# Recognizing a helical surface on a gene transfer agent-like protein

A surface of small and nonpolar side chains, edged with polar ones, poses a double problem. A binder must fit it closely enough to displace water, while leaving the polar groups at the rim with suitable partners. Such a site is formed by helices of the target here, a gene transfer agent (GTA)-like protein from Methylobacteriaceae.

Target sequence: MRTDTSRTAHYAEFAGRRRKFELRLGEIGELERRCGAGIGAIMLRLANHTFYGADVRETVRLGLIGGGEDLAGAEALMRYTVDGFPLSTHLQLAADILSAAVAGVEPEGNGETEGRSDAPATSPSGTAPGA

Starting design, a 70-residue minibinder: SEARRALRRRVHEEMERRLAGNPELARRFREIFRLMEAGAEPSSFDGPDARIIALTVEVYLKLMEEEENQ

The two are predicted to dock like this:
């Protein structure tokens, strides 16, 4: 079983499956070009409810691409899951993707599938880096 | 640490400036910011608006920290 330790990937249910979303530097650059704004401004537009459609749609699309989806697959997913529905449905997803890309996330355990949550808790590391 | 407090102050000031036209959101931002200073993580907030505000705080902390280091 391969363990995913990415600190910039977000995992969520989308279009009937749990999918990986990740914006790396190339995807961030393209997102900013398509939205006409820096990623911090995009994020604030989401929080302030002044977002444009591209802020949500392109974040999700490019997140899928950075997470491993090919271009045609990502576009098809947008057409079937986003383009026919209220953008507010995906607002939280877009915010999570952006935050993971900029501020990072705690990696999910051993990278197991999200559908299992009954794994026993293991003792956490008792030592944190100087904090 | 003084550097971290200075960063938090800068982010707070920037967000106040950007949210000047939306006093209700600015008030919620201040409350969320205060809770995060006390240790709350974005994942601990219930409700979509509160969580998005918390995520925005983390994004701005990271972005403005990176500006200082360049």
């Amino acid at each position: 079983m391969r363990t995913d330790t990415s600190r910039t990937a977000h995992y969520a249910e989308f279009a009937g499956r749990r999918r990986k979303f990740e914006l790396r530097l190339g995807e961030i650059g393209e997102l900013e070009r398509r939205c006409g704004a820096g990623i911090g401004a995009i994020m604030l537009r989401l929080a302030n409810h002044t977002f444009y459609g591209a802020d949500v749609r392109e974040t999700v699309r490019l997140g899928l691409i950075g997470g491993g989806e090919d271009l045609a697959g990502a576009e098809a997913l947008m057409r079937y899951t986003v383009d026919g529905f209220p953008l507010s449905t995906h607002l939280q997803l877009a915010a999570d993707i952006l935050s993971a890309a900029v501020a990072g996330v705690e990696p999910e355990g051993n990278g197991e599938t999200e559908g299992r949550s009954d794994a026993p808790a293991t003792s956490p590391s008792g030592t944190a880096p100087g904090a | 640490s003084e550097a971290r407090r200075a960063l938090r102050r800068r982010v707070h000031e920037e967000m106040e400036r950007r949210l000047a036209g939306n006093p209700e959101l600015a008030r919620r931002f201040r409350e969320i910011f205060r809770l995060m200073e006390a240790g709350a993580e974005p994942s601990s907030f219930d409700g979509p608006d509160a969580r998005i505000i918390a995520l925005t705080v983390e994004v701005y902390l990271k972005l403005m920290e990176e500006e200082e280091n360049q």

The binder initially presents its third helix, laying Ile52, Leu55, Thr56, Val59 and Leu63 against a target patch that includes Met43, Leu44, Leu46, Ala47, Ala95 and Val102. At the rim, binder Asn22, Asp49 and Arg51 pair with target Asn48, His49 and Asp96, respectively.

All structures and effects described here come from computation, not experiment. Each trial makes a change to the best design so far, called the parent, and is compared with it.

## 1. Glu41Arg

Variant Glu41Arg behaves in the model as an improved binder. Position 41 lies in a binder loop, and neither residue keeps a steady contact with the target. The binder shifts on the site, and reversing the charge may alter the overall electrostatics, but no direct interaction explains the gain. The variant becomes the parent.

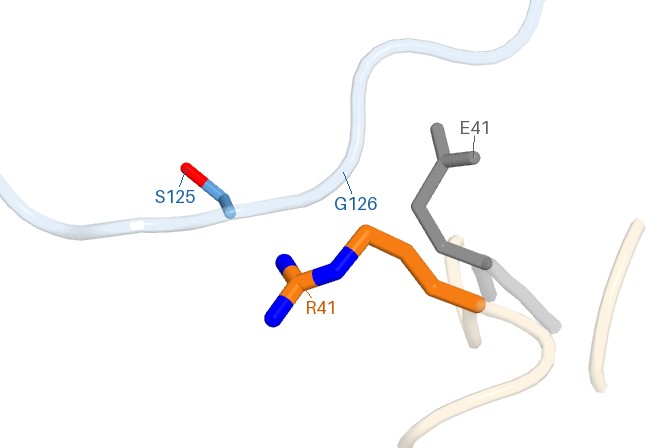
Glu41Arg with target Ser125 and Gly126, showing the old side chain in gray, the new one in orange and target residues in blue. In every panel, a dashed line is a polar contact in that particular model; only those that persist from model to model count as bonds in the text.

## 2. Asp49Thr

Our model estimates that Asp49Thr greatly diminishes binding. Asp49, in the third helix, forms a hydrogen bond with target His49, whereas the variant cannot be placed reliably on the target. Threonine's neutral hydroxyl is probably a poor substitute for the reach and charge of a carboxylate. The parent is kept.

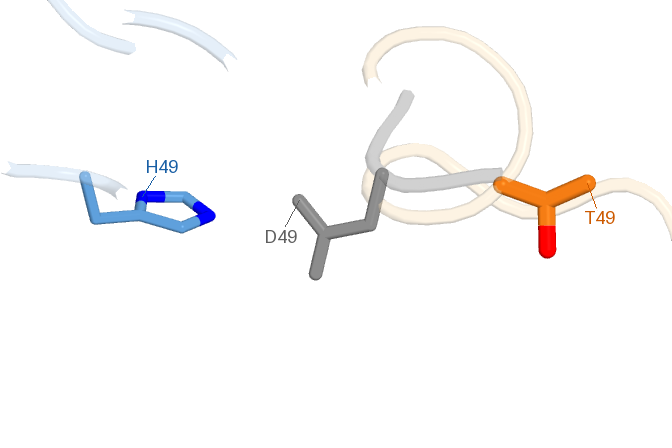
Asp49Thr laid onto the parent's pose, with target His49.

## 3. Pro48Gln

Pro48Gln in the binder is expected to lower affinity for the target sharply. Pro48 only grazes target Gln92, yet without it no dependable complex emerges. Proline restricts the backbone and suits the first turn of a helix, so it may serve to set up the third helix. The proline stays.

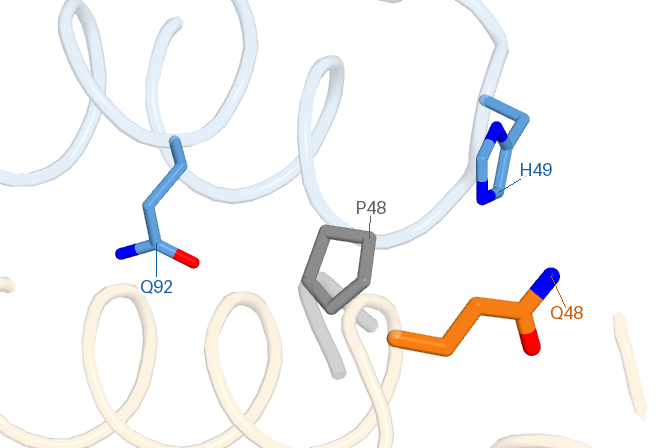
Pro48Gln laid onto the parent's pose, with target His49 and Gln92.

## 4. Arg51Ala

Arg51Ala pushes predicted binding far downward. In this parent, Arg51 of the third helix rests against target Gln92; with alanine, the binding mode becomes uncertain. Truncation removes both a long packing surface and a positive charge near target Asp96, and either could matter. The change is dropped.

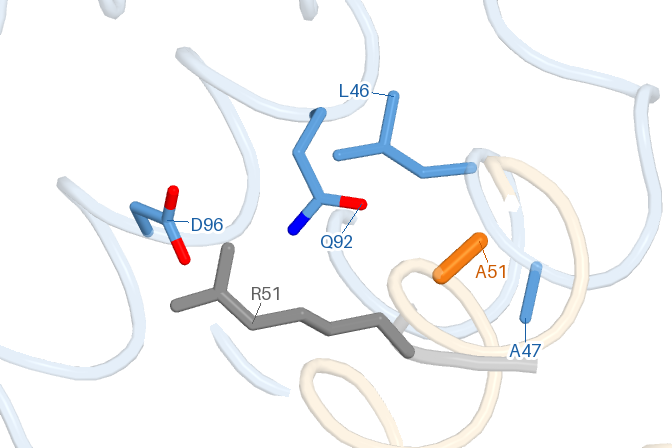
Arg51Ala laid onto the parent's pose, with target Leu46, Ala47, Gln92 and Asp96.

## 5. Leu25Ile

Variant Leu25Ile is modelled as a severely compromised binder. Leu25, in the second helix, lies against target Asn48, while its isomer yields no trustworthy arrangement. Isoleucine branches at the beta carbon, next to the backbone, which suggests a problem of shape. Leucine is retained.

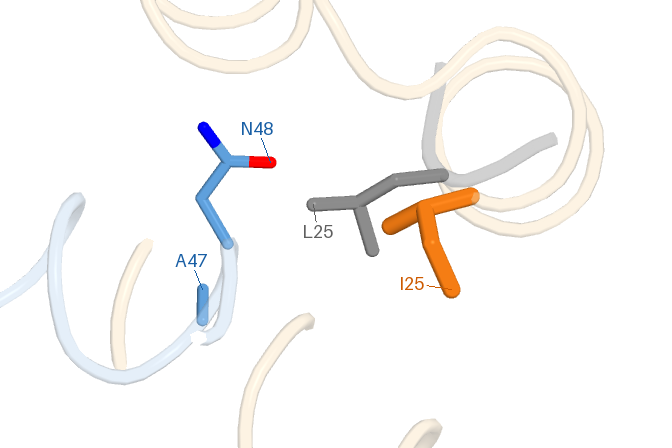
Leu25Ile laid onto the parent's pose, with target Ala47 and Asn48.

## 6. Asn22His

By our model's estimate, Asn22His weakens binding substantially. Asn22, in the loop after the first helix, forms a hydrogen bond with target Asn48, and the histidine variant has no well-defined placement. The bulkier ring may disturb that bond or the loop itself. The parent stands.

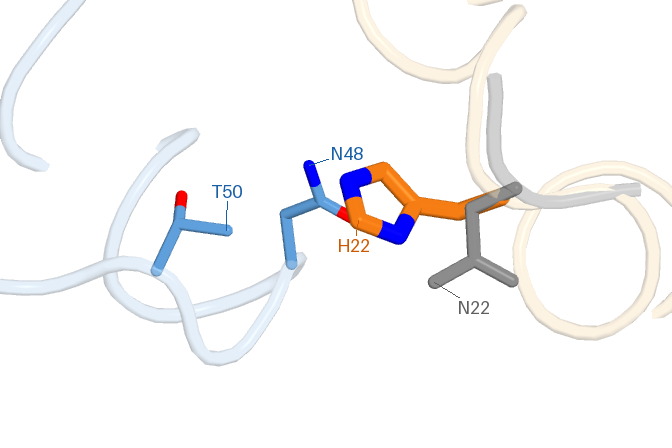
Asn22His laid onto the parent's pose, with target Asn48 and Thr50.

## 7. Val59Ile

Val59Ile is expected to reduce affinity considerably. Val59, in the third helix, nestles against target Met43, Ser99 and Val102. Isoleucine keeps these neighbors and reaches target Leu98, while the binder shifts and its Leu55 meets target Met43. The extra carbon may displace an already snug helix, a reminder that added contact need not mean better fit. Valine stays.

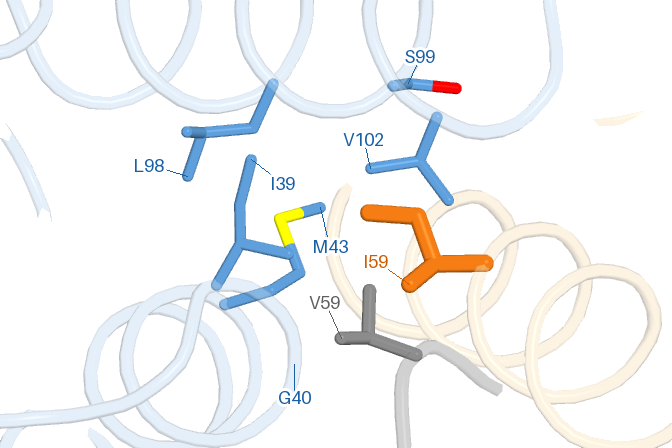
Val59Ile with target Ile39, Gly40, Met43, Leu98, Ser99 and Val102.

## 8. Leu63Val

Leu63Val drives computed binding steeply downward. Leu63, late in the third helix, covers target Val102, but the variant finds no convincing position. Valine is shorter and less favorable in a helix, so it may fail to sustain this nonpolar contact. The change is discarded.

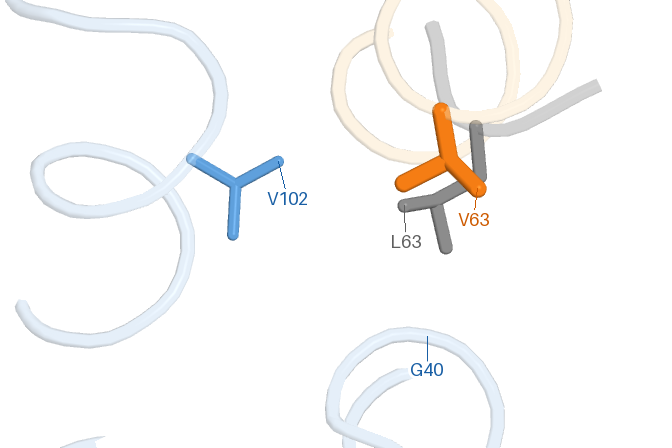
Leu63Val with target Gly40 and Val102.

## 9. Arg4Met

Variant Arg4Met behaves computationally as a much poorer binder. Arg4, early in the first helix, has no persistent target contact in the parent, yet methionine leaves the complex ill-defined. The parent's contacts do not explain the loss. Arginine is kept.

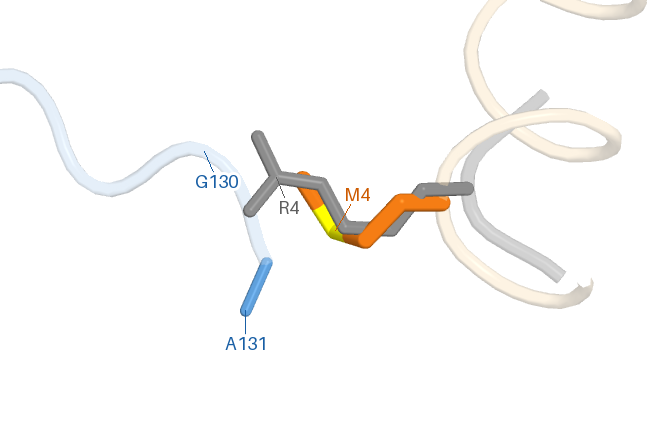
Arg4Met laid onto the parent's pose, with target Gly130 and Ala131.

## 10. Arg51Leu

Our model estimates that Arg51Leu strongly diminishes binding. Arginine's packing against target Gln92 gives way to an uncertain binding mode, as it does with alanine. Nonpolar bulk is apparently not enough, which points to arginine's length or charged tip. The parent is unchanged.

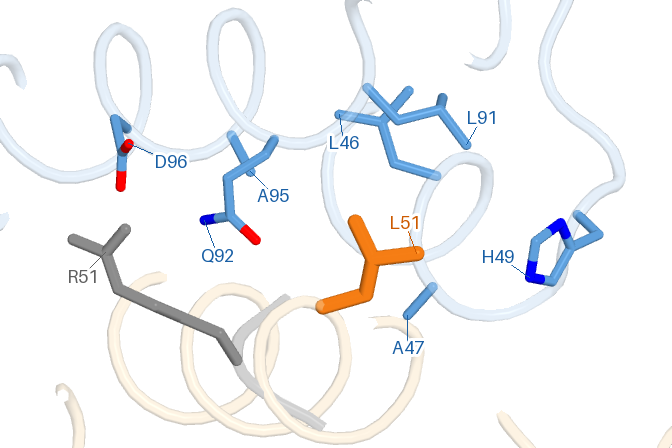
Arg51Leu laid onto the parent's pose, with target Leu46, Ala47, His49, Leu91, Gln92, Ala95 and Asp96.

## 11. Gly47Ser

Gly47Ser in the binder is expected to raise affinity for the target. Neither residue makes a lasting target contact from this loop position just before the third helix. Serine is less flexible and can cap the start of a helix, so the benefit may arise within the binder. Glu41Arg/Gly47Ser becomes the parent.

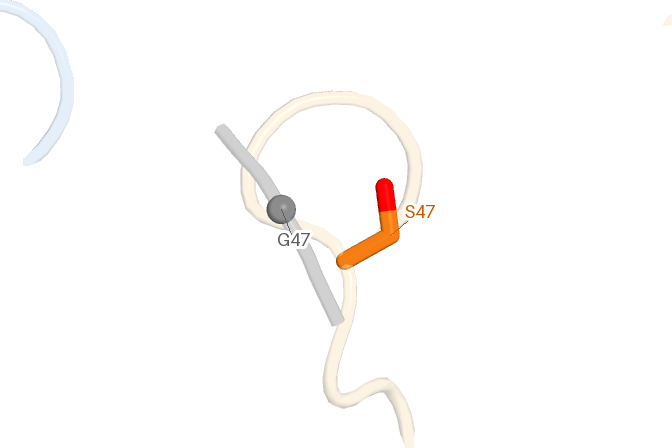
Gly47Ser, with no target residue near enough to be drawn.

## 12. Leu25His

Leu25His pushes predicted binding downward. Histidine keeps leucine's packing on target Asn48, forms a hydrogen bond to that residue's backbone and touches target His49. However, binder Asn22 loses its own bond to Asn48, so the gain may be offset next door. Together with the isoleucine result, this suggests that leucine's shape suits the space. It stays.

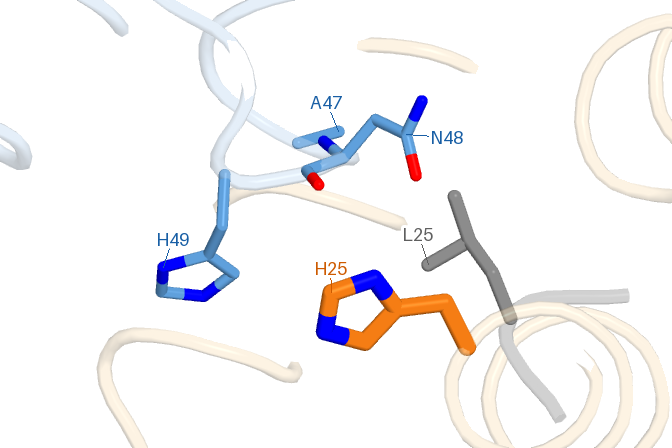
Leu25His with target Ala47, Asn48 and His49.

## 13. Ile52Gly

Variant Ile52Gly is predicted to be a badly compromised binder. Ile52 projects from the third helix among target Leu46, Ala47, Leu91, Gln92 and Ala95; with glycine, no reliable complex forms in the model. Removing the side chain presumably empties this pocket and loosens the helix. The change is rejected.

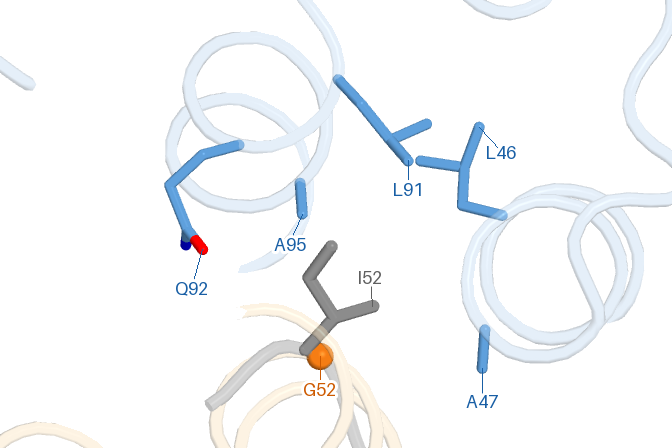
Ile52Gly laid onto the parent's pose, with target Leu46, Ala47, Leu91, Gln92 and Ala95.

## 14. Ile52Val

Our model estimates that Ile52Val diminishes binding. Valine still meets target Leu46, Ala47, Gln92 and Ala95, but it loses Leu91 and the binder shifts. The milder penalty than with glycine is consistent with a pocket that rewards being filled to its depth. Isoleucine is retained.

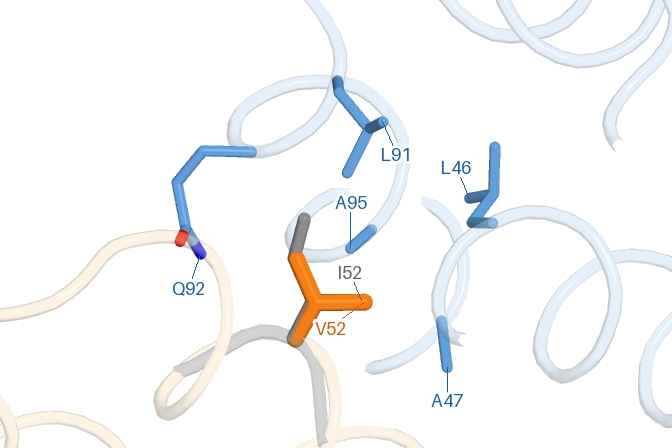
Ile52Val with target Leu46, Ala47, Leu91, Gln92 and Ala95, the parent laid onto the new pose.

## 15. Leu19Tyr

Leu19Tyr is expected to lower affinity markedly. Leu19, in the first helix, just brushes target Leu44. Tyrosine makes no steady target contact, and the binder adopts a different pose. The large ring may disrupt packing among the binder's own helices. The parent is kept.

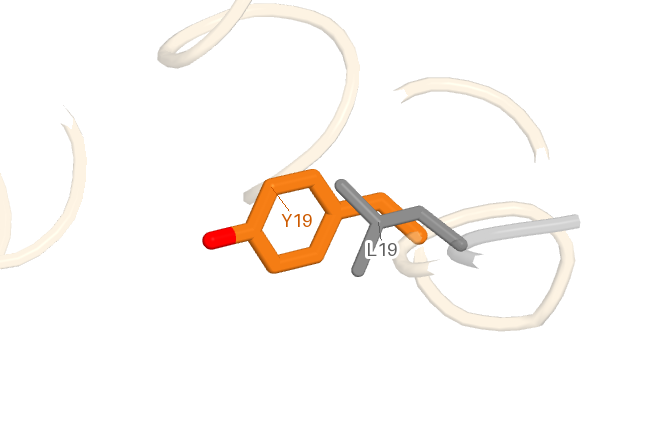
Leu19Tyr, the parent laid onto the new pose, with no target residue near enough to be drawn.

## 16. Arg51Leu

On the Glu41Arg/Gly47Ser parent, Arg51Leu sends computed binding far downward. Here Arg51 both packs on target Gln92 and forms a salt bridge with Asp96, while the variant again lacks a credible placement. Like alanine, leucine cannot answer this polar, acidic rim, a likely reason for the losses. Arginine remains.

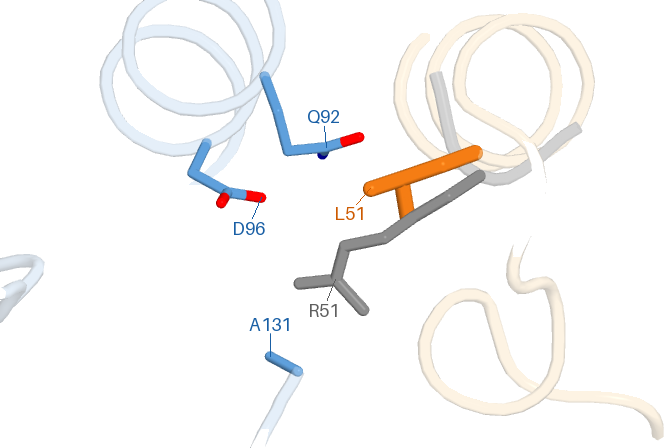
Arg51Leu laid onto the parent's pose, with target Gln92, Asp96 and Ala131.

## 17. Glu58Tyr

Variant Glu58Tyr behaves in the model as a binder roughly equivalent to the parent. Glu58, in the third helix, scarcely meets target Ala103, whereas tyrosine leans on target Glu106. This peripheral contact seems to add little, and the change is not carried forward.

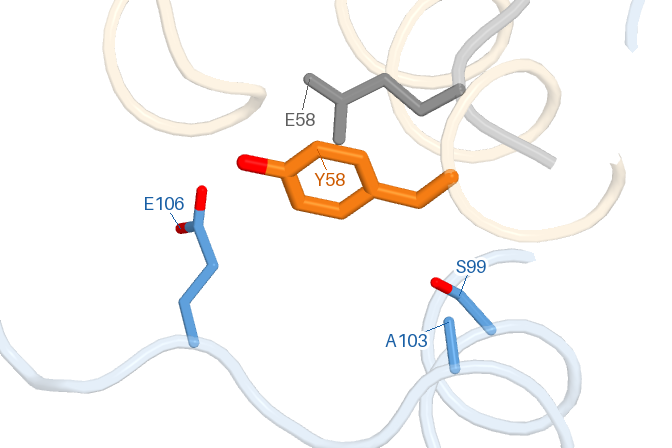
Glu58Tyr with target Ser99, Ala103 and Glu106.

## 18. Arg18Gln

Our model estimates that Arg18Gln boosts binding. Both residues pack from the first helix onto target Leu44, but with glutamine the binder settles differently. Its Arg4 now lies against target Leu25 and forms a hydrogen bond to the backbone of Ala101, and its Leu7 meets target Ile28. In exchange, binder Asn22 loses its bond to target Asn48, and binder Thr56 leaves target Met43 and Leu44. The shorter, neutral side chain may let more of the first helix engage. The change is kept.

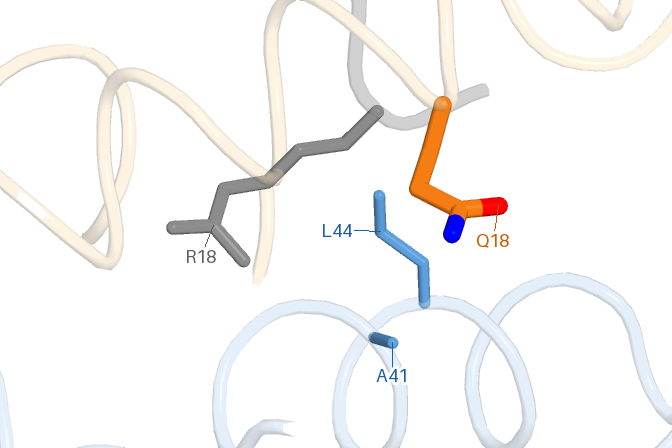
Arg18Gln with target Ala41 and Leu44, the parent laid onto the new pose.

## What the target asks of a binder

The best design is Arg18Gln/Glu41Arg/Gly47Ser, with a confidently modelled interface and far better predicted binding than the start.

Final sequence: SEARRALRRRVHEEMERQLAGNPELARRFREIFRLMEAGARPSSFDSPDARIIALTVEVYLKLMEEEENQ

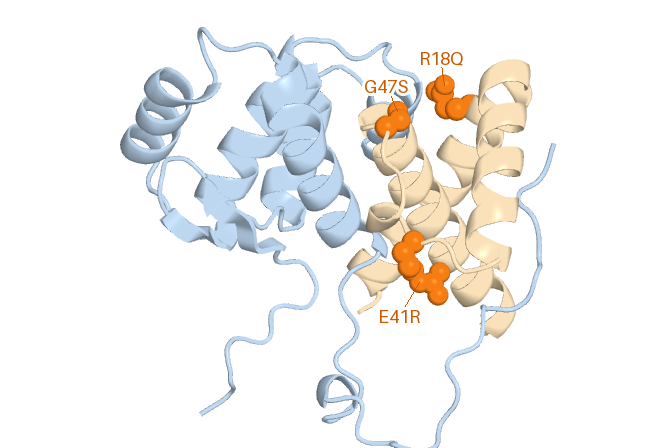
The final complex, with the target in pale blue, the binder in pale orange and side chains that differ from the start as orange spheres.

The predictions favor a closely sized nonpolar face on the binder's third helix: isoleucine at 52 to reach target Leu91, valine at 59 against Met43, Ser99 and Val102, and leucine at 63 over Val102. The first helix adds a second strip, with binder Leu7 on target Ile28, Met15 on Met43 and Leu44, and a salt bridge from Arg10 to Glu32, although these positions are not tested individually.

At the rim, the predictions favor binder Asp49 opposite target His49, Leu25 against Asn48, Gln18 on Leu44, and Arg4, which reaches the backbone of Ala101. Binder Asn22 and Arg51 resist the replacements tried, though neither is among the final contacts, so their roles may depend on the pose. Arg41, Ser47 and Pro48 are also preferred, probably for indirect reasons.

The models argue against shrinking positions 52 and 63, enlarging 19 and 59, and making 4 or 51 nonpolar. They also caution against trusting a new contact for its own sake: Val59Ile, Leu25His and Glu58Tyr all add contacts without improving predicted binding.